# Editing an antibody Fv against a DUF1573 domain-containing protein

The starting design was an antibody Fv, its paired heavy and light variable domains set against a DUF1573 domain-containing protein from a Saprospiraceae bacterium. All complexes described here were modelled, and the binding outcomes are predictions drawn from them, not measurements.

Target, possibly a single domain of the protein: MKNLRSLYLFRLLGLVLIAGTFSTGCISAQQTTSGNPASGDVLQFEYTHVSFGPVVKGQTRDTVYHFTNISNEPVQIDLVSACDCTTYTYPEEPIPPGGKGTLAVTFDSSSKEENETLTVDIILKNVNPATGYAYVYQVSYDFDLKLK

Starting design: VH: EVQLQESGPSLVKPSQTLSLTCSVTGDSGSLPVFSWIRKFPGNKLEYMGYIYDSGNTYYHPSLKSRISITRDTSKNQYYLQLNSVTTEDTATYYCASRQLIVWGAGTTVTVSS VL: DIVLTQSPATLSVTPGDSVSLSCRASQSVNSLLHWYQQKSHESPRLLIKYAKFLESGIPSRFSGSGSGTDFTLSINSVETEDFGMYFCQQVGEQPLTFGGGTKLEIK

Modelled complex:
């Protein structure tokens, strides 16, 4: 991990795996493209994907996505969109510049019949000047469903 | 609540400049993005572009060479200019704010000799 | 440009019927799709944002579903004030584009 210069690179880390290996989510580098955050981004996630591995149908899994407000203005989440199998909590108050926040997610496998990758859309109140619409960020998870 | 009203000519000759004004009333002062949309005969909608709170603009690529969206914040007005119009620019023109939640009533512009 | 194809072009129904209107995108827009209604001589009105979220003030008989490329607007028990044009719009990628519309008319 040697990016000595100022970096214009952010690294996203998969934290879930690390709990089992005793190194904190060192790296499963979930890279965004190119070494800099996209121009105009206001949130930066430590990682955007979690693999739950084996899940017996009927079990639940929990995870947390971590993000930082990298803009110079307050950021506030408006809506979170996910399947009915996903419940979530997120900070309702604005996050100040440089502040951190979390999206806590619970997956309920009871309705699932096959392996899937599921997405969670995070829609901000903040308007993206590049589109004239709200900023939207996506995180995701997958699982290996065991029917027994 | 916020209300938008378009005004301008209903008839413009080919090759002229179409100029429209959107007047804003009931505004509490926080409309970060302001858009122009048009609807052609036959119900085809086109998102023409927007102006952001900072003054930055976006224009649809097909219009980029002839469109200008500007504002006068002291008058609470937003403007559309479309240069070198043809009969294909005949449409109903709308201004909209709050990510197309609030629309003006629309103004129909016919481009004809 | 992302093309949105709406079907059917015209849907003739009797008040009280339940209907579904389709919007299909030429590539994935995730959940970034909105639905508008436009009645004769009125401006468009936002009904559904981000595929499934009902806009404030819109009757609960309207609902939206879908993600990716296939989206549906459903009206449970059509009322006489519901007749008019319905448009989908993608907001995932510039240029922002609209579908060609579905006309909901009285049978």
């Amino acid at each position: 991990m040697k990016n000595l210069r100022s970096l214009y690179l952010f690294r996203l880390l998969g934290l879930v795996l690390i709990a089992g290996t005793f190194s904190t989510g060192c790296i499963s580098a979930q890279q965004t493209t190119s070494g800099n955050p996209a121009s105009g981004d206001v949130l930066q996630f430590e990682y955007t994907h979690v693999s739950f591995g084996p899940v017996v149908k009927g079990q639940t899994r929990d995870t947390v996505y971590h993000f930082t407000n990298i803009s110079n203005e307050p950021v506030q989440i408006d809506l979170v969109s996910a399947c009915d199998c996903t419940t979530y909590t997120y900070p309702e108050e604005p996050i100040p510049p440089g502040g951190k926040g979390t999206l806590a997610v619970t997956f309920d496998s009871s309705s699932k019949e096959e392996n899937e990758t599921l997405t969670v859309d995070i829609i901000l109140k903040n308007v993206n000047p590049a589109t004239g619409y709200a900023y939207v960020y996506q995180v995701s998870y997958d699982f290996d469903l065991k029917l027994k | 609540e916020v209300q938008l009203q378009e005004s301008g000519p209903s008839l413009v000759k080919p090759s002229q400049t179409l100029s429209l004004t959107c007047s804003v009333t009931g505004d509490s002062g926080s409309l970060p993005v302001f858009s122009w949309i048009r609807k052609f005969p036959g119900n085809k909608l086109e998102y023409m572009g927007y102006i952001y709170d900072s003054g930055n603009t976006y224009y649809h690529p097909s219009l980029k060479s002839r469109i200008s969206i500007t504002r006068d914040t002291s008058k609470n007005q937003y403007y559309l200019q479309l240069n070198s119009v043809t009969t294909e620019d005949t449409a109903t023109y709308y201004c909209a704010s709050r990510q197309l939640i609030v629309w003006g009533a629309g103004t129909t512009v016919t481009v004809s000799s | 440009d992302i093309v949105l194809t709406q079907s059917p072009a015209t849907l003739s129904v009797t008040p009280g019927d339940s209907v579904s209107l389709s919007c299909r995108a030429s590539q994935s827009v995730n959940s970034l799709l909105h639905w508008y209604q436009q009645k004769s001589h009125e401006s468009p009105r936002l009904l559904i944002k981000y595929a499934k979220f009902l806009e404030s003030g819109i009757p609960s008989r309207f609902s939206g579903s879908g993600s990716g490329t296939d989206f549906t607007l459903s009206i449970n028990s059509v009322e006489t004030e519901d007749f008019g044009m319905y448009f989908c719009q993608q907001v995932g990628e510039q240029p922002l584009t609209f579908g060609g519309g579905t006309k909901l008319e009285i049978k």

Numbering is sequential along each chain rather than by an antibody scheme.

The Fv covered a target loop, running from Val127 to Ala134, and the strands beside it. Heavy Tyr50 and Tyr52 hydrogen-bonded to the loop's backbone, while heavy Gln99 and light Gln89, Val91 and Leu96 surrounded target Tyr133. On the strands, light CDR-L1 met target Asp121, Val136 and Gln138, and CDR-L2 lay over target Leu79, Ser81 and Ile123. Each candidate was compared with the baseline, the best design up to that point, beginning with this one.

## Heavy Y52N

Heavy Y52N, in CDR-H2, was predicted to be neutral. Tyrosine had rested on target Val127 and Pro129 and hydrogen-bonded to the Val127 backbone, whereas the shorter asparagine touched target Ala130. The pose shifted, and heavy Tyr50 lost its bonds to the backbone of target Thr131 and Gly132. That all this cost so little suggested the loop could be held in more than one way. The baseline stayed.

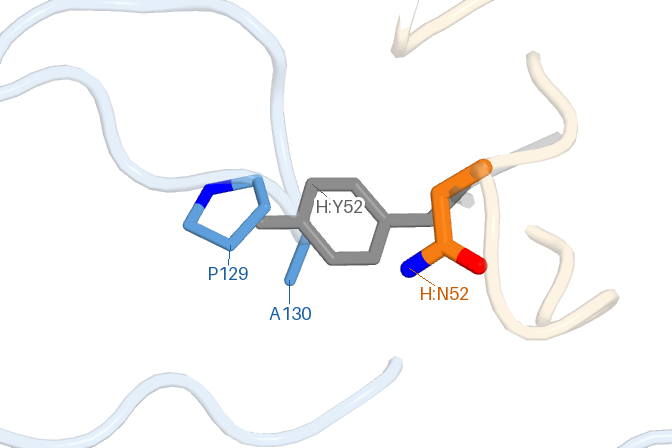
Heavy Y52N near target Pro129 and Ala130, with the old binder laid onto the new pose, the old side chain gray, the new one orange and target residues blue. Only one of the repeated predictions is pictured each time, with dashes for its possible hydrogen bonds; the description keeps to bonds found in a majority of the models.

## Heavy Q99D

The CDR-H3 edit heavy Q99D ranked lower and was dropped. Aspartate still lay against target Tyr133, but glutamine's hydrogen bond to the backbone of target Ala134 disappeared and the pose moved. A carboxylate beside an aromatic ring, with no evident partner to replace the water it sheds, may have been the liability.

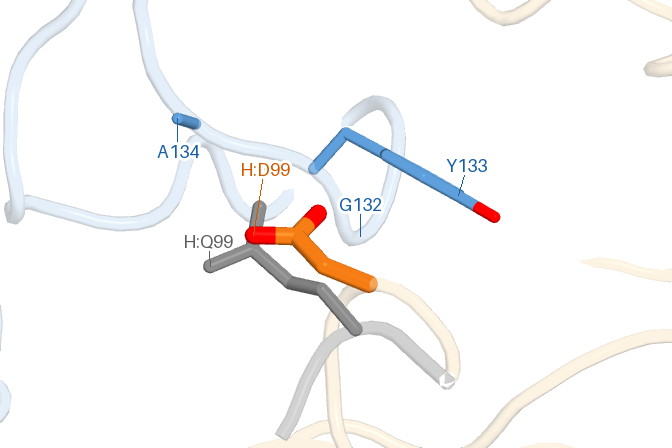
Heavy Q99D with target Gly132, Tyr133 and Ala134, the old binder superposed on the new pose.

## Light N30V/H34N/Y50Q

Light N30V/H34N/Y50Q ranked far worse and was discarded. In the baseline, light Asn30 hydrogen-bonded to target Gln138, light His34 grazed target Tyr133, and light Tyr50 covered target Leu79 and Ile123. Valine cannot make that side-chain bond, and glutamine offers less nonpolar surface than a ring. The candidate could not be placed reliably, however, so its contacts were unknown and no single edit could be blamed.

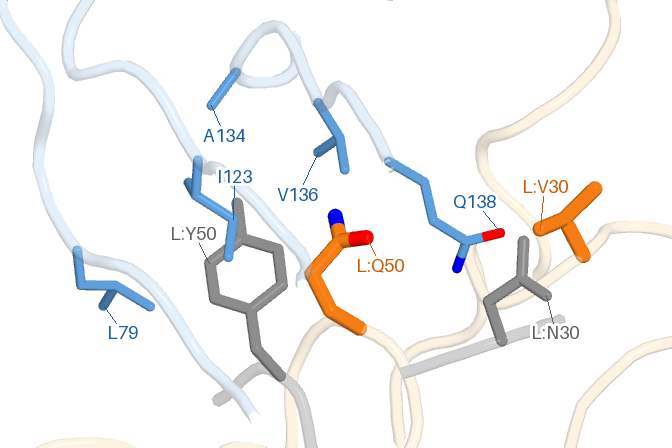
Light Y50Q and N30V with target Leu79, Ile123, Ala134, Val136 and Gln138.

## Light F53Y

Light F53Y, in CDR-L2, came out behind in the prediction. The ring stayed on target Leu79 and Ser81, and tyrosine added a hydrogen bond to the backbone of target Val80. Elsewhere, light Gln94 switched its backbone partner from target Thr131 to Ala130. These contacts did not explain the decline, and phenylalanine remained.

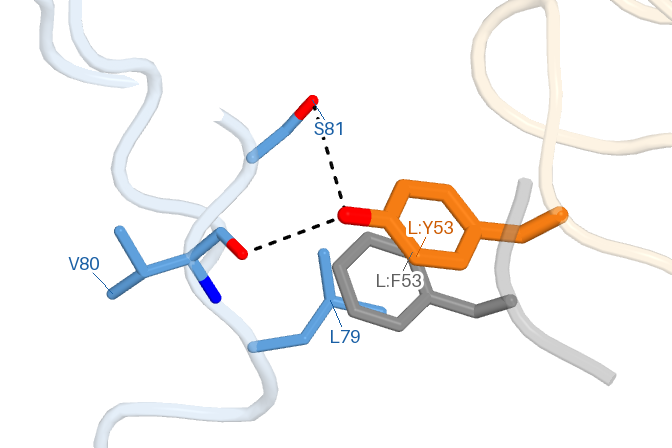
Light F53Y beside target Leu79, Val80 and Ser81.

## Light L32F

With light L32F in CDR-L1, the Fv was predicted to bind much more weakly. Both side chains leaned on target Val136, so no lost contact accounted for the drop. The larger, more rigid ring may have fitted poorly in a space suited to leucine, which was retained.

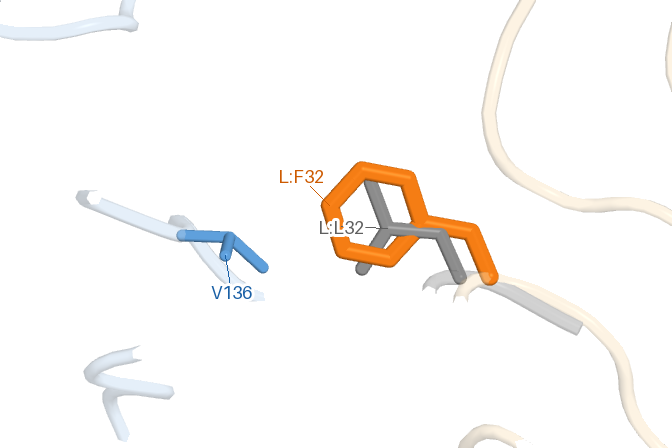
Light L32F next to target Val136.

## Heavy Y52H

Heavy Y52H was predicted to be beneficial and became the baseline. Histidine kept the contact with target Pro129 but gave up tyrosine's interactions with target Val127, and light framework residue Lys49 came to rest on target Leu79. Since asparagine had left the proline and merely broken even, a compact ring that stayed on it may have been the better fit.

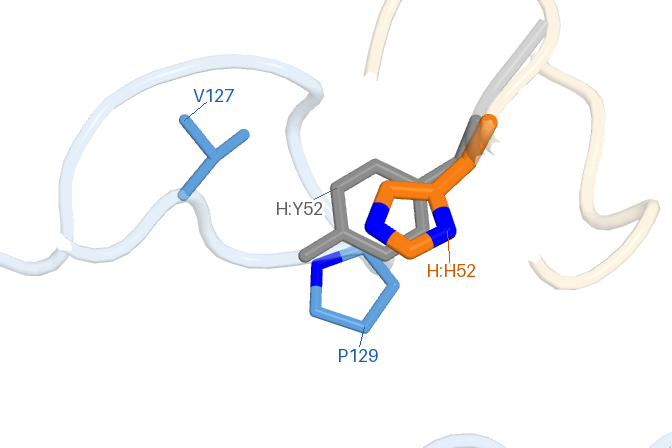
Heavy Y52H with target Val127 and Pro129, the old binder overlaid on the new pose.

## Heavy Y50R with light L32R/H34P

Combining heavy Y50R with light L32R/H34P ranked far lower, so the baseline held. Heavy Arg50 preserved much of tyrosine's bonding to the target loop but lost Gly132. Light Arg32 stayed on target Val136 and bonded to its backbone, while light Pro34 lost histidine's marginal contact with target Tyr133. Light Lys49 and Tyr50 both came off target Leu79. Poorly compensated positive charges, or proline distorting the end of CDR-L1, could each have contributed.

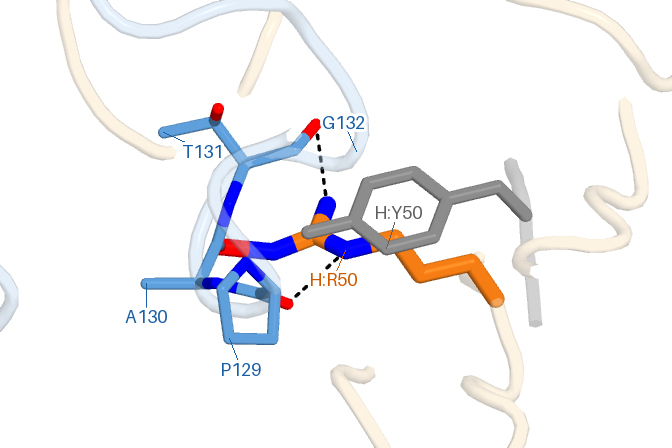
Heavy Y50R against target Pro129, Ala130, Thr131 and Gly132.

## Light Y50N

Light Y50N, in CDR-L2, was predicted to be deleterious and was not kept. Asparagine still reached target Leu79 and Ile123, and light Lys49 even gained a salt bridge to target Asp78. A small polar amide presumably covered those branched, nonpolar side chains less well than the tyrosine ring had.

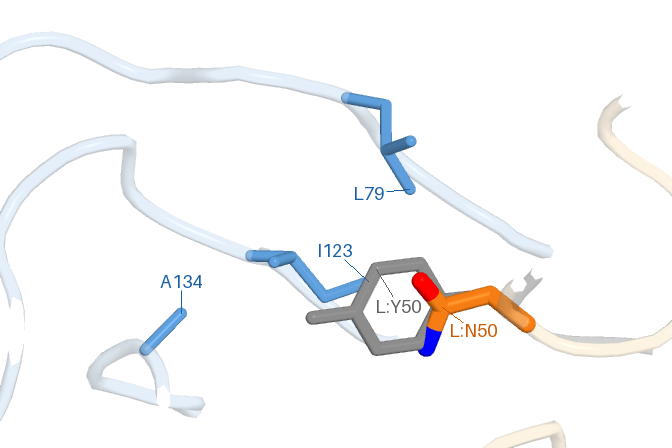
Light Y50N with target Leu79, Ile123 and Ala134.

## Light S31F/F53H/Q94L

Light S31F/F53H/Q94L came out far ahead in the prediction and became the baseline. Light Phe31 gave up serine's side-chain bond to target Asp121 but kept the backbone bond, spreading its ring across target Ser81, Ala82 and Asp121. Light His53 stayed on target Leu79 and hydrogen-bonded to target Ser81 and the Val80 backbone. Light Leu94, in CDR-L3, lost glutamine's bond to the target Thr131 backbone and only brushed the loop.

Neighbours engaged as well: light Leu32 met target Asp121, the light Tyr50 backbone bonded to target Ser81, and light Lys52 formed a salt bridge with target Asp84. A closer fit around target Ser81 was a plausible explanation, although no edit could be credited individually.

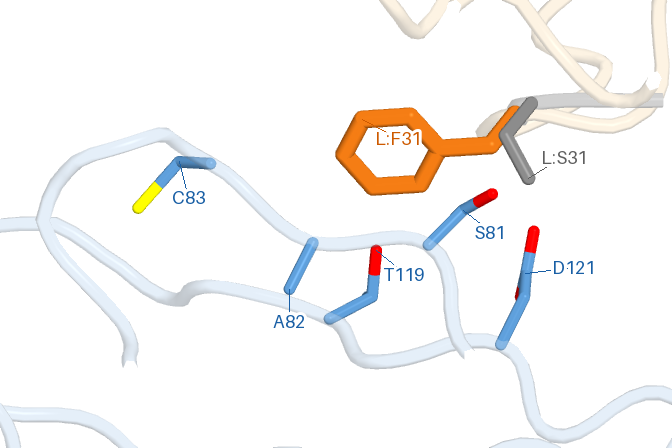
Light S31F among target Ser81, Ala82, Cys83, Thr119 and Asp121.

## Light F31T/Y50N/K52L

Light F31T/Y50N/K52L was predicted to bind far more weakly and was set aside. Light Thr31 hydrogen-bonded to target Ser81 and Asp121 but no longer covered Ala82. Light Asn50 kept tyrosine's partners, while light Leu52 lost lysine's links to target Asp84 and the Ala82 backbone. The pose shifted, and light Gln89 let go of target Tyr133. Y50N had already been unfavorable alone, and removing a second ring may have compounded the loss.

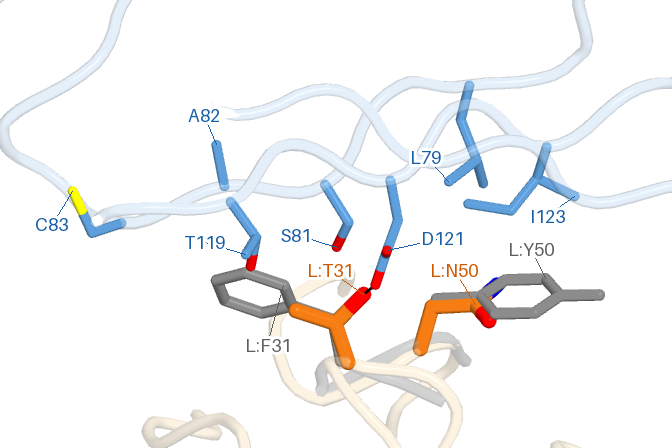
Light F31T and Y50N with target Leu79, Ser81, Ala82, Cys83, Thr119, Asp121 and Ile123.

## Heavy Y50V with light N30R/K52P

Heavy Y50V with light N30R/K52P ranked about level, leaving the baseline in place. Heavy Val50 touched only target Gly132, abandoning tyrosine's hydrogen bonds to the loop, and light Pro52 lost the links to target Ala82 and Asp84. In exchange, light Arg30 traded asparagine's bond to target Gln138 for packing there and a salt bridge to target Asp121, and heavy Tyr47 met target Tyr133. Gains may have offset losses, or the lost bonds may have been worth less than they looked.

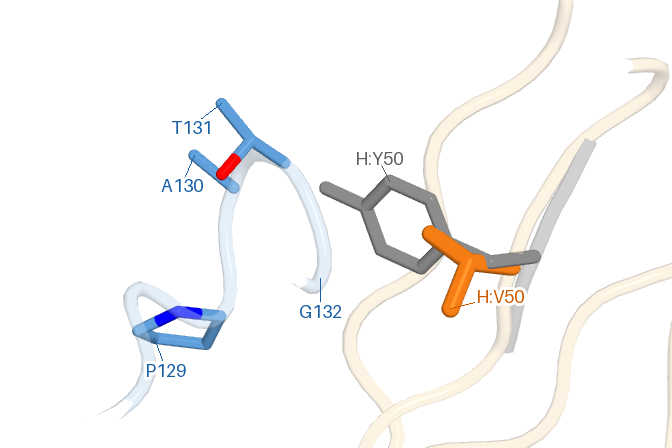
Heavy Y50V beside target Pro129, Ala130, Thr131 and Gly132.

## Light K52L

On its own, light K52L was predicted to be neutral and was not adopted. Leucine lay against target Ser81 in place of lysine's salt bridge to target Asp84 and bond to the Ala82 backbone. Those polar links appeared dispensable, perhaps because water competes well for them. This also pointed toward the other edits in light F31T/Y50N/K52L as the source of its decline.

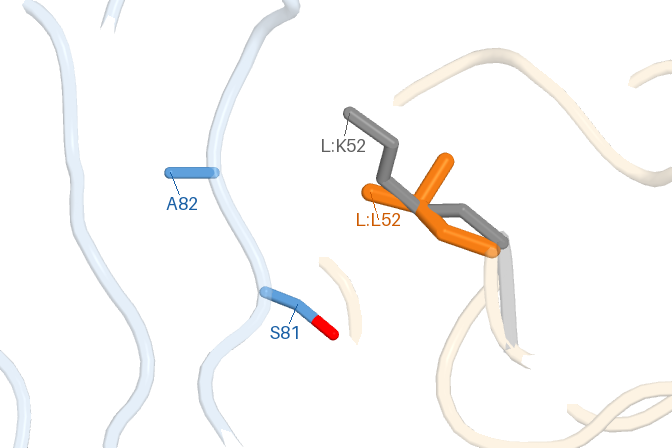
Light K52L near target Ser81 and Ala82, with the old binder laid onto the new pose.

## Heavy Y50E with light F31P/Y50N

Heavy Y50E with light F31P/Y50N fell far behind in the prediction and was rejected. It removed the rings that had lain on the target's Thr131–Gly132 segment, its Ser81–Asp121 surface and its Leu79–Ile123 patch, respectively. Proline also lacks a backbone NH, which may have mattered for the bond from light position 31 to target Asp121. No dependable pose emerged to test these explanations.

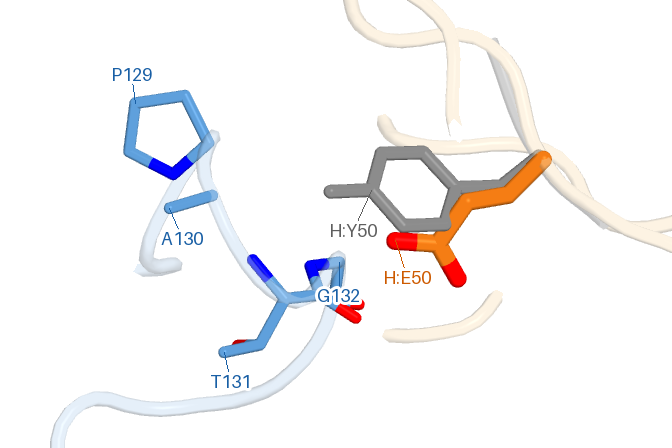
Heavy Y50E with target Pro129, Ala130, Thr131 and Gly132, the variant laid onto the earlier design's pose.

## Heavy Q99S

Heavy Q99S left the ranking essentially unchanged, and glutamine stayed. Serine lost the contact with target Tyr133 and the bond to the target Ala134 backbone. Heavy Leu100 and light Gln89 also released Tyr133, but light Gly92 and Leu94 picked it up. Because serine was tolerated without the Ala134 bond, aspartate's earlier penalty more likely came from its charge, although the baselines differed.

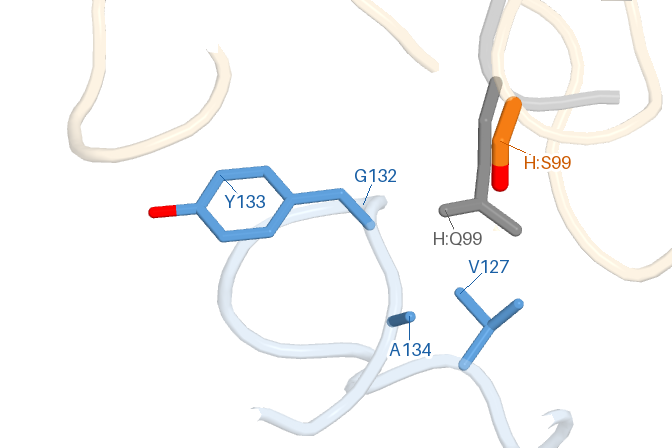
Heavy Q99S with target Val127, Gly132, Tyr133 and Ala134.

## Light N30L/F31L/L94A

Light N30L/F31L/L94A ranked much worse and was not carried forward. Light Leu30 could not make asparagine's bond to target Gln138. Light Leu31 still touched target Asp121 but lost the backbone bond to it and the contacts with target Ser81 and Ala82. Light Ala94 had no consistent partner. The pose shifted, and light Tyr50 left target Leu79. This was compatible with a flat ring at light position 31 helping to seat the chain, though it did not isolate that effect.

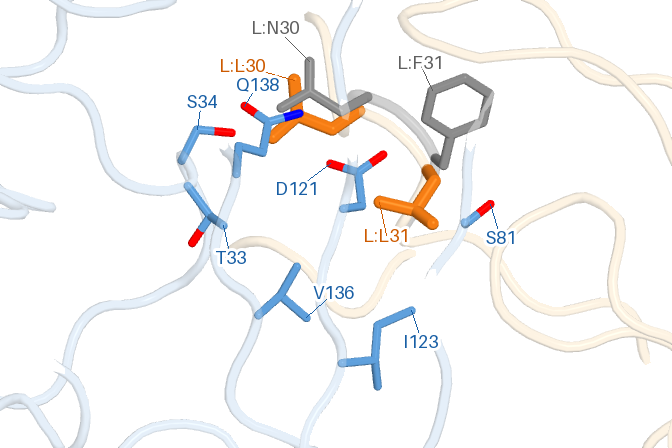
Light F31L and N30L with target Thr33, Ser34, Ser81, Asp121, Ile123, Val136 and Gln138, the old binder superposed on the new pose.

## Heavy S54G

The prediction was neutral for heavy S54G, in CDR-H2, and the baseline stood. Serine had only skimmed target Pro129, and glycine made no lasting contact, so there was apparently little to lose at this edge of the interface.

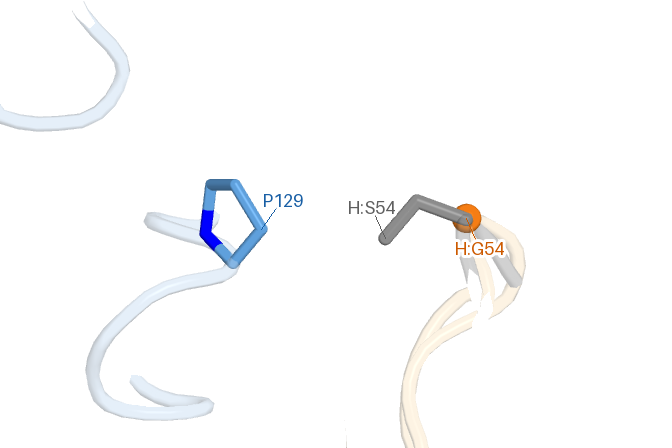
Heavy S54G near target Pro129.

## Light Y50G

Light Y50G was predicted to bind more weakly, and tyrosine was kept. The backbone bond to target Ser81 survived, but the side-chain cover over target Leu79 and Ile123 was gone. Light Leu32 reached Ile123, and heavy Val33 and Gln99 met target Val127, while heavy Leu100 and light Gln89 lost target Tyr133. As with asparagine, the likely cost was the missing ring over a nonpolar patch.

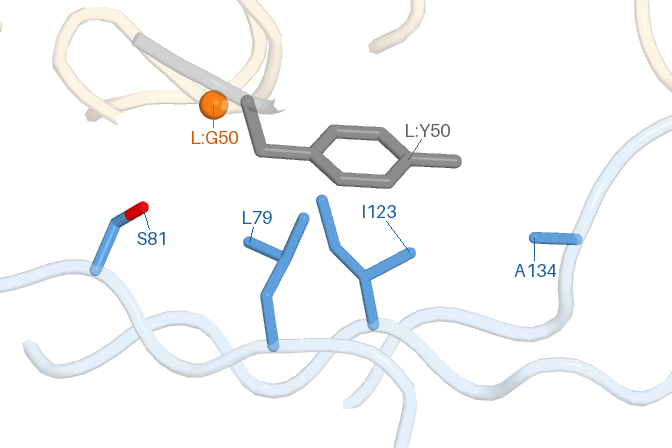
Light Y50G with target Leu79, Ser81, Ile123 and Ala134.

## The resulting design

The best design carried heavy Y52H and light S31F/F53H/Q94L. It ranked far better than the start, and its interface was modelled with confidence.

Final sequence: VH: EVQLQESGPSLVKPSQTLSLTCSVTGDSGSLPVFSWIRKFPGNKLEYMGYIHDSGNTYYHPSLKSRISITRDTSKNQYYLQLNSVTTEDTATYYCASRQLIVWGAGTTVTVSS VL: DIVLTQSPATLSVTPGDSVSLSCRASQSVNFLLHWYQQKSHESPRLLIKYAKHLESGIPSRFSGSGSGTDFTLSINSVETEDFGMYFCQQVGELPLTFGGGTKLEIK

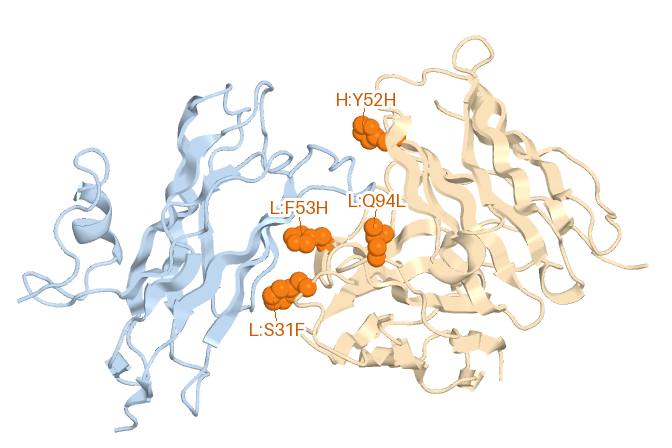
The whole final complex, with the target pale blue, the binder pale orange and side chains that differ from the start as orange spheres.

## What this target wants from a binder

On the target's strands, the predictions favored tyrosine at light 50 over target Leu79 and Ile123, and leucine at light 32 against target Val136. Phenylalanine at light 31 and histidine at light 53 appeared to suit the surface around target Ser81, though they were favored only as a set with light Leu94.

On the target loop, the predictions favored histidine at heavy 52 against target Pro129, and an uncharged side chain at heavy 99 beside target Tyr133. Light Val91 and Leu96 also lined that tyrosine but were never varied. Heavy 54 and light 52 looked permissive, and heavy Tyr50, for all its hydrogen bonds, could be replaced by valine in one combination.

The changes to avoid, according to the predictions, were a small side chain at light 50, phenylalanine at light 32, tyrosine at light 53 and aspartate at heavy 99. Every combination that removed light Phe31 also ranked far lower. Overall, well-fitted rings and nonpolar cover seemed to matter more than an added hydrogen bond or salt bridge.